Target, a bacterial YbaK/aminoacyl-tRNA synthetase-associated domain-containing protein: MNNELELKIDLEVIDLPVMAEGEYDEIARVLDVPIEAVVRVTLFRCNGGFLAMITSANRRLNFAATFSKTKLQWCAVPNEEEMRELGTVDGTNPFFLATNQRVQMIIDAKLLEQKNIVVLLGDHRAIKTTLNHFMVGTMPKVQGGISLPKKFD

Starting design, a 68-residue minibinder: SRERREIARRVREAAERVPDVPEEVIRSTVRALVKFYDPVGYSIEELKRDLPEDELAKWVDAAKRHQQ

A model of the two together, with the target as the first chain:
Amino acid sequence: MNNELELKIDLEVIDLPVMAEGEYDEIARVLDVPIEAVVRVTLFRCNGGFLAMITSANRRLNFAATFSKTKLQWCAVPNEEEMRELGTVDGTNPFFLATNQRVQMIIDAKLLEQKNIVVLLGDHRAIKTTLNHFMVGTMPKVQGGISLPKKFD
Amino acid sequence: SRERREIARRVREAAERVPDVPEEVIRSTVRALVKFYDPVGYSIEELKRDLPEDELAKWVDAAKRHQQ
Repeated sequence: MNNELELKIDLEVIDLPVMAEGEYDEIARVLDVPIEAVVRVTLFRCNGGFLAMITSANRRLNFAATFSKTKLQWCAVPNEEEMRELGTVDGTNPFFLATNQRVQMIIDAKLLEQKNIVVLLGDHRAIKTTLNHFMVGTMPKVQGGISLPKKFD
Repeated sequence: SRERREIARRVREAAERVPDVPEEVIRSTVRALVKFYDPVGYSIEELKRDLPEDELAKWVDAAKRHQQ
């Protein structure tokens, strides 16, 4: 068994309906989980490599805090060549991203309040797993305050 | 969206303060800021407070230097 298969032993892989790129509310509804438990990964090109920010899907990113805590000077959306060099199509699978030393991973401390989470693997697939298994598998740096509640007004 | 257009307007204004900013740098910066603020309804006043024009110009300048 390779390492990917052993990781899957702890994870139930779920095929998602076609919906679902960027449709986190729909994913939460279909899987019958709170939206706070759906994990969003946001990938940036930045000084020194790449940054993957890991937050609950229903929270917005906190720009000022992220720059303060990570010492970023700038960030950008990776272009097609950069994505190809990483070997990723859309930058959504954190287990894949965690295998690349050029990708620094930070997780929002607010997400740590969730015991069970849903992680998107790309290609219309997701897993339900525990936060603990996620932390062991991806080893992100915990950062407080890098997300904020969404505003609806 | 209106927020996306306002972000784009602000980035282009900041880029005027930096010599020779390639269009790709402007577009990539706009998309990155949209990822921070969209779809959350972040007000333009909050954006201006969090990222004043002089800091946005520094961002654009740094992005230009790193993407060359």

The site on the target spans strand residues F44, R60 and L61, a helix bearing F63 and F67, the W74–V77 loop and the tail around K151. The binder meets it with its second, third and fourth helices. Every structure and binding effect here is computed, not measured.

## Mutant 1: F36D, E46V

Binder F36 sits among target F44, M53, L61, F63, T66 and C75, while binder E46 forms a salt bridge with target K151. With both swaps in place, the binder is predicted to fall far below the starting design. No reliable pose emerges. Burying a charge among hydrophobic groups is probably costly, though the missing salt bridge may also count.

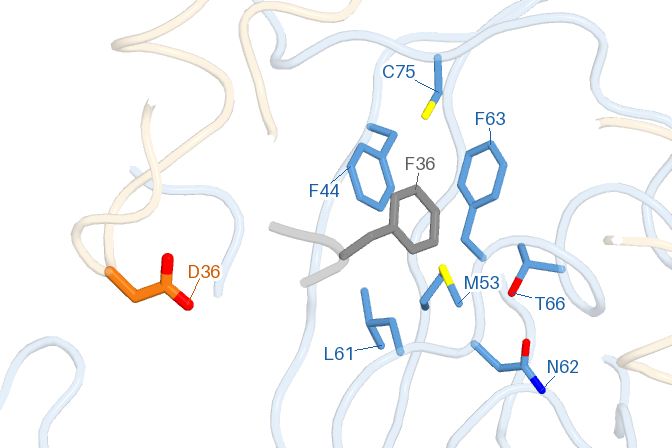
F36D overlaid on the earlier pose near target F44, L61 and F63, with the old side chain gray, the new one orange and target residues blue. Only one of the repeated predictions is pictured each time, with dashes for its possible hydrogen bonds; the text counts only contacts that most of the models share.

## Mutant 2: E46D, L51Y

Binder E46 pairs with target K151, and loop residue L51 leans on target F63. Predicted recognition is poorer than in the current lead, still the starting design. The pose is uncertain; aspartate may be too short, or tyrosine too bulky.

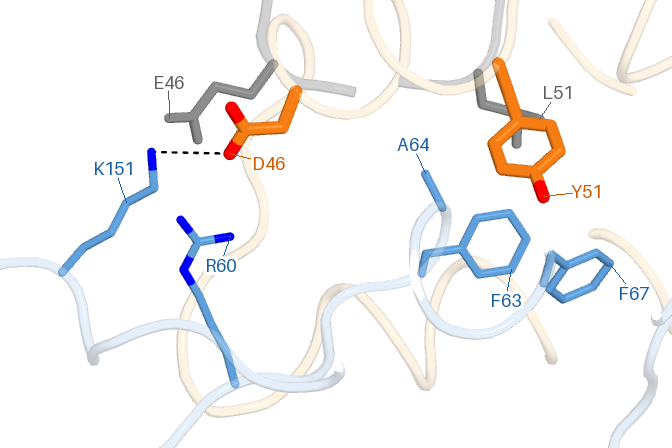
E46D and L51Y with target R60, F63 and K151.

## Mutant 3: F36M

This swap alone replaces the ring lying against target F44, L61 and F63. It seems to hurt modelled binding. With no dependable pose, one can only infer that flexible methionine anchors this particular design less well.

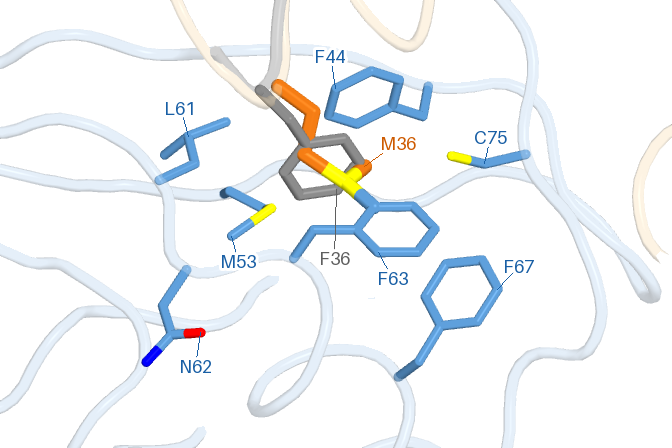
F36M with target F44, L61 and F63.

## Mutant 4: A32V, A62G

Binder A32, on helix 2, touches target F44, C75 and A76; binder A62, on helix 4, touches target W74. Together the swaps are a predicted improvement, and this mutant becomes the current lead. V32 rests on target C75 and A76, while G62 makes no lasting contact. Binder E46 leaves target K151 for R60, which binder D50 also pairs with. Valine may fill its space better, but neither swap is tested alone.

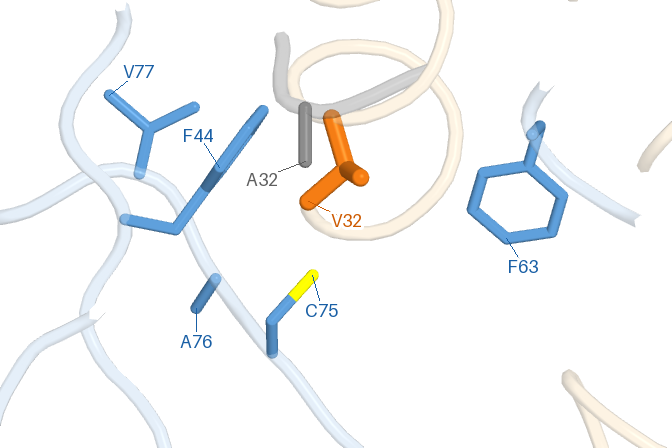
A32V with target F44, C75 and A76.

## Mutant 5: L33A, E46A

Binder L33 lies against target F63, and binder E46 now pairs with target R60. Where both become alanine, predicted affinity drops sharply. No pose is trustworthy, plausibly because hydrophobic cover and a charge pair vanish together.

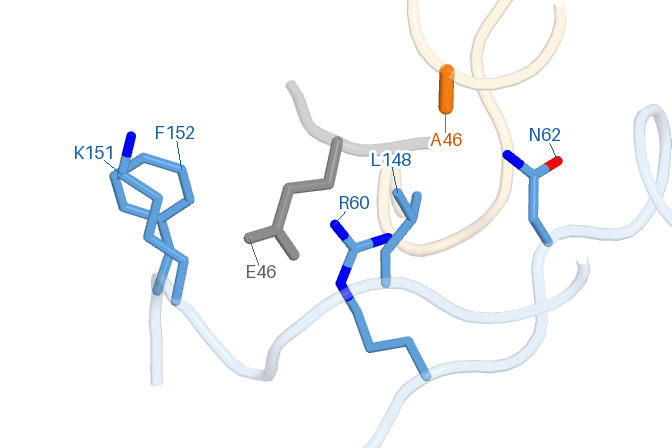
E46A overlaid on the earlier pose near target R60 and K151.

## Mutant 6: F36L, H66Q

Binder F36 fills the hydrophobic patch around target F44, L61 and F63, and binder H66 meets target W74. The computed effect on binding is strongly unfavorable. The model finds no settled pose. Leucine may reach too little of the patch, or glutamine may be a poor partner for tryptophan.

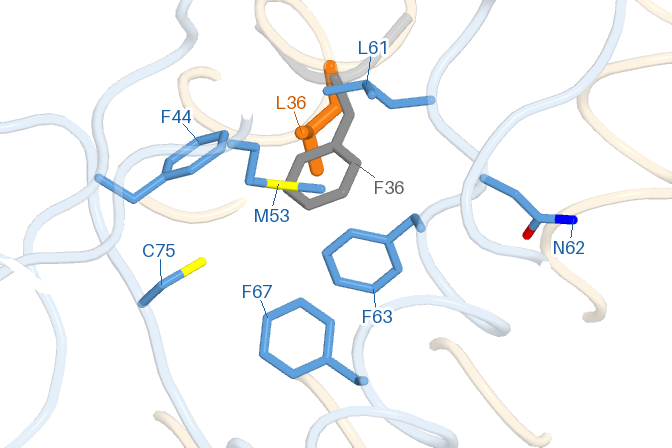
F36L overlaid on the earlier pose near target F44, L61 and F63.

## Mutant 7: V32E

Binder V32 nestles against target C75 and A76. With glutamate there, the binder is predicted to trail the current lead by a wide margin. Placement becomes unreliable, suggesting that this largely nonpolar spot cannot take a long, charged side chain.

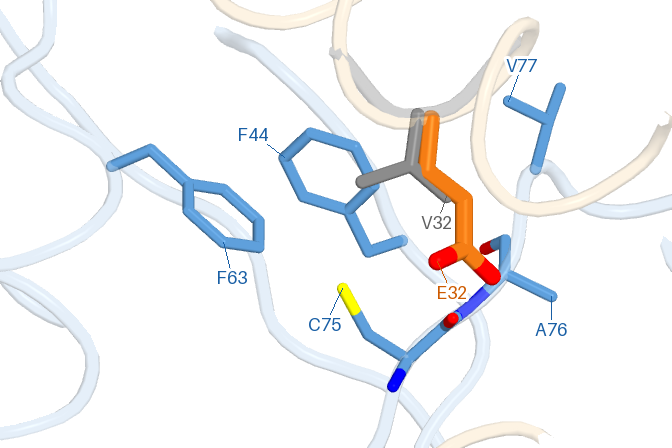
V32E overlaid on the earlier pose near target C75, A76 and V77.

## Mutant 8: G41V, E46W, D50K

Binder loop residue G41 grazes target R60, with which binder E46 and D50 both form salt bridges. Predicted recognition is much poorer than in the current lead. No clear pose remains. Removing both acids and setting lysine near arginine is a likely cause, although valine could also strain the loop.

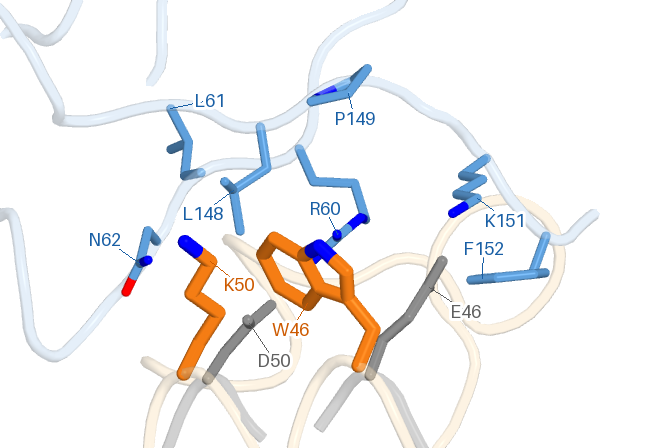
E46W and D50K overlaid on the earlier pose near target R60, L148 and K151.

## Mutant 9: K35F, F36L

Binder K35 lies along target T42, F44 and V77, next to F36 in the hydrophobic patch. The pair seems to hurt modelled binding badly. The pose is unresolved. F36L features in a second steep decline, but again has a partner that could be responsible.

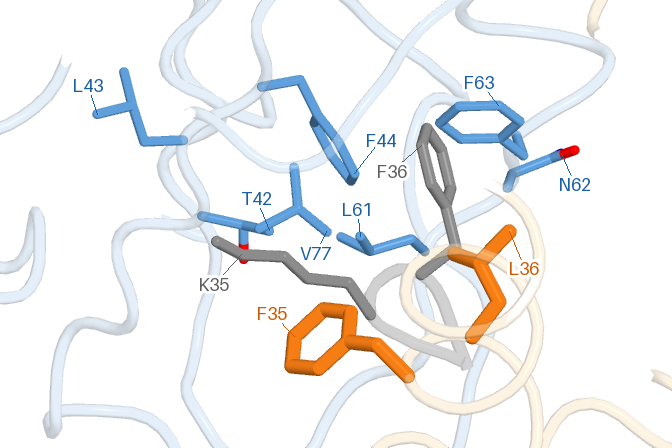
K35F and F36L with target T42, F44, F63 and V77.

## Mutant 10: V32I, Y42K

Binder V32 contacts target C75 and A76, and binder loop residue Y42 brushes target R60. Introduced together, the swaps are a large predicted setback. No convincing pose appears. Isoleucine may overfill the space, or the basic target surface may repel lysine.

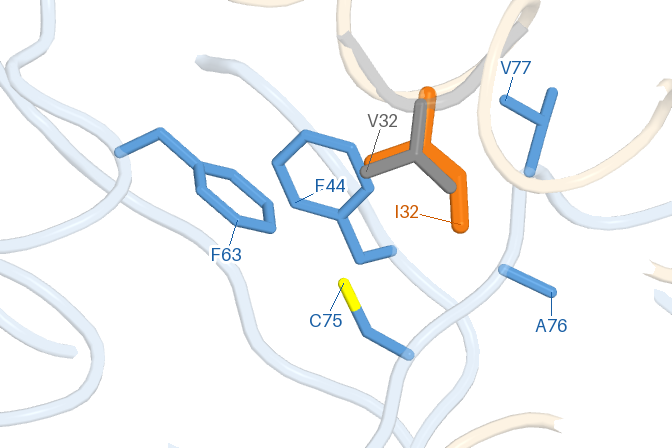
V32I overlaid on the earlier pose near target F44, C75 and A76.

## Mutant 11: Y37L, W59H

Binder Y37 touches target F63, while binder W59 lies against target F63, F67, W74 and C75. With these swaps, predicted affinity climbs, and the mutant takes over as the current lead. H59 keeps the three aromatic neighbors and hydrogen-bonds to the target C75 backbone; L37 only skims target R60, L61 and F63.

Elsewhere, binder F36 gains a backbone hydrogen bond with target L61, binder D38 pairs with target K150, and binder Y42 hydrogen-bonds to target R60. Smaller side chains may let the binder settle more closely.

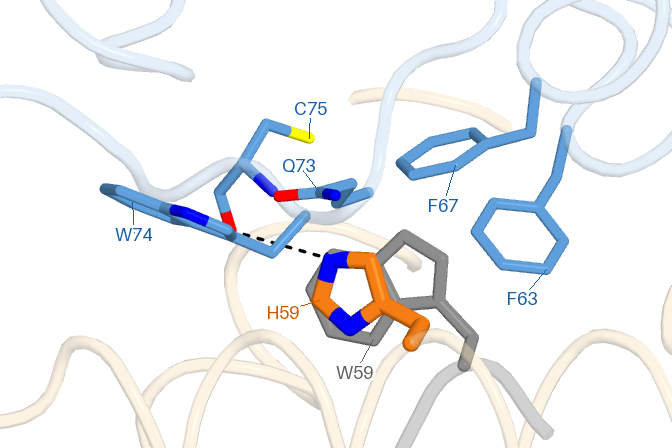
W59H with target F63, F67, W74 and C75.

## Mutant 12: F36M

Binder F36 still occupies the patch around target F44 and F63, now with its backbone bonded to target L61. The computed effect of methionine is favorable, making this the current lead. M36 keeps that bond and contacts target F44, L61, F63 and F67. The same swap lost ground in mutant 3, so the intervening changes presumably create a fit that suits a flexible chain.

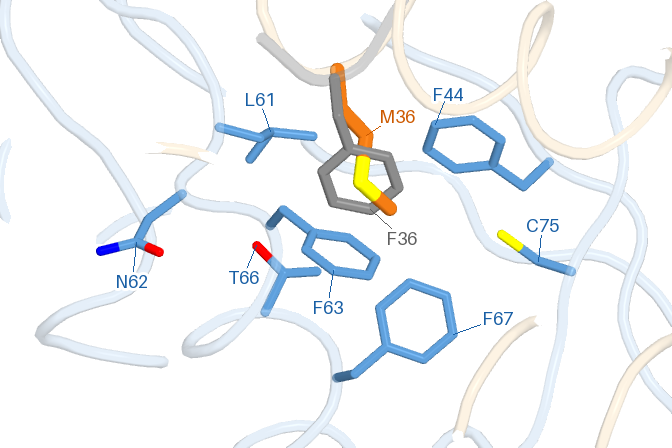
F36M with target F44, L61, F63 and F67.

## Mutant 13: Y42R, E46P, E55S

Binder Y42 hydrogen-bonds to target R60 and the backbone of P149 and K151. Binder E46 again pairs with target K151, and binder E55 touches target F63 and A64. With all three swaps, the binder is expected to perform far worse than the current lead. No firm pose is found. Arginine faces like charges and proline may distort helix 3, but the effects cannot be separated.

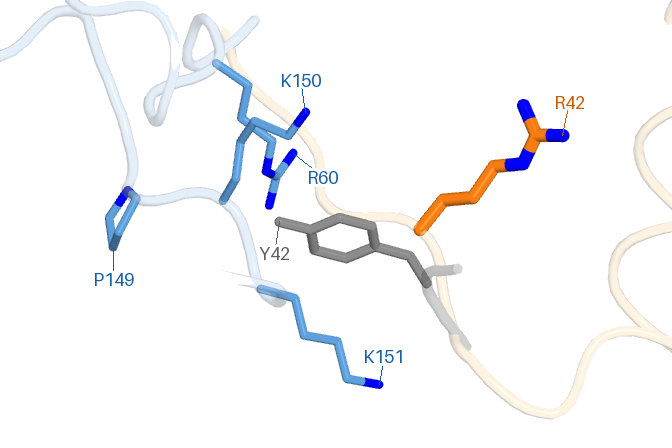
Y42R overlaid on the earlier pose near target R60, P149 and K151.

## Mutant 14: V40E

Binder loop residue V40 has no persistent target contact. In this mutant, predicted recognition is far poorer than in the current lead. The pose becomes uncertain, and the contacts do not explain why.

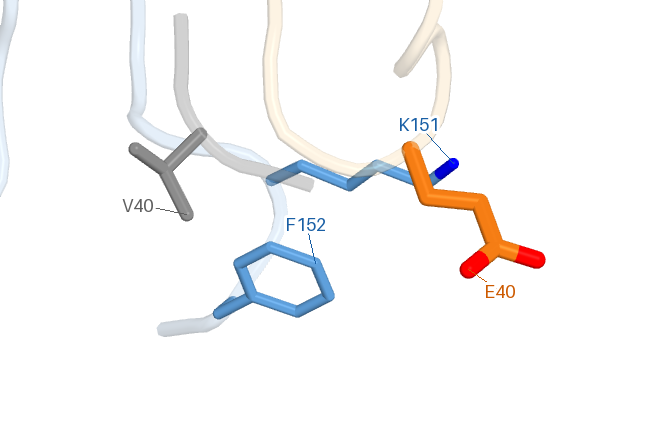
V40E overlaid on the earlier pose near target K151 and F152.

## Mutant 15: K35V, D50L, Q67L

Binder K35 touches target T42 and F44 and hydrogen-bonds to the L43 backbone. Binder D50 pairs with target R60, and binder Q67 has no regular partner. The trio seems to help modelled binding and becomes the current lead.

V35 contacts target F44 and V77, and its backbone hydrogen-bonds to target R40. L50 meets target L148, while L67 grazes target R45, W74 and A76. Binder D38 takes over the salt bridge to target R60, so the gain may come from adding hydrophobic contact while keeping that arginine paired.

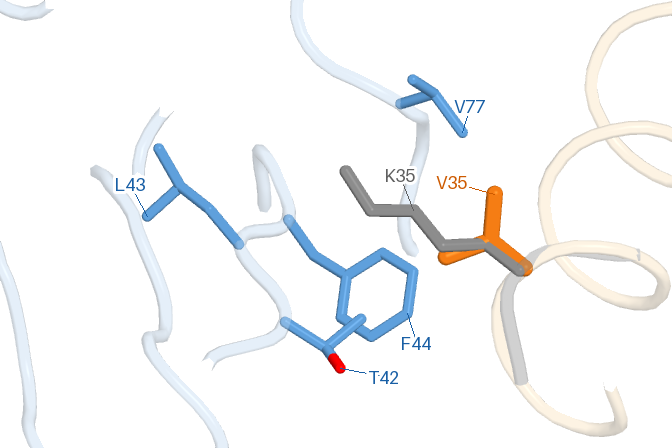
K35V with target T42, F44 and V77.

## Mutant 16: S28E, L37Q, E46D

Binder S28 lightly touches target A76, binder L37 skims target R60, L61 and L148, and binder E46 pairs with target K151. Together these swaps are a predicted setback, so the current lead stays. E28 and Q37 hydrogen-bond to the target backbone at V77 and F63, respectively, but D46 merely brushes target F152. The new bonds may not repay the lost salt bridge and the cost of shedding water from polar groups.

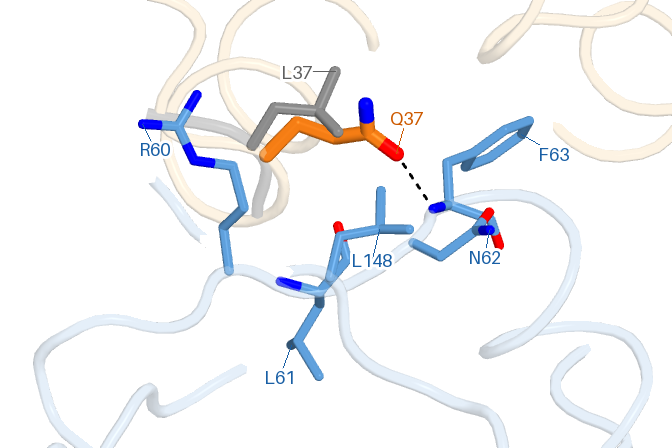
L37Q with target R60, L61 and F63.

## What this target wants

The best design is mutant 15, carrying A32V, K35V, F36M, Y37L, D50L, W59H, A62G and Q67L. Its interface is modelled with confidence, and it is predicted to bind far better than the start.

Final sequence: SRERREIARRVREAAERVPDVPEEVIRSTVRVLVVMLDPVGYSIEELKRLLPEDELAKHVDGAKRHLQ

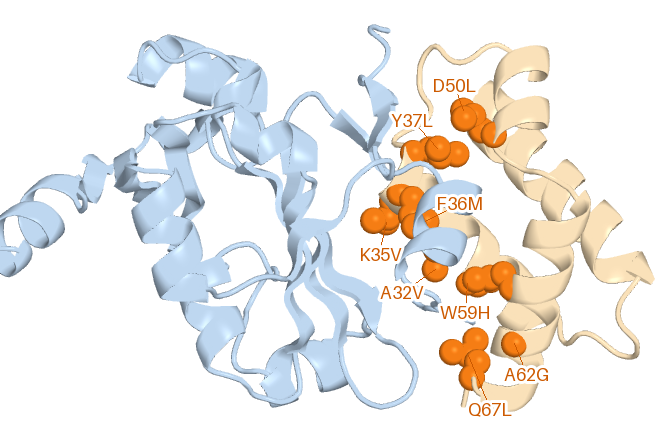
The final complex, with the target pale blue, the binder pale orange and side chains that differ from the start as orange spheres.

The predictions favor a hydrophobic center over target F44, L61, F63 and F67. Binder position 36 fills it with phenylalanine or methionine, depending on its neighbors, while binder L33, L51 and L56 surround target F63. Compact valines at binder 32 and 35 suit the target's C75–V77 stretch, and histidines at binder 59 and 66 meet target W74.

At the basic edge, the models favor acids at binder 38 and 46 for target R60, K150 and K151, with tyrosine at binder 42 and leucine at binder 50. Every mutant that alters E46 fares worse, though always alongside other swaps.

The clearest thing to avoid is glutamate at binder 32 or 40, each strongly disfavored alone. Aspartate or leucine at binder 36, isoleucine at 32 and positive charges at 42 or 50 are also suspect, but appear only in combinations.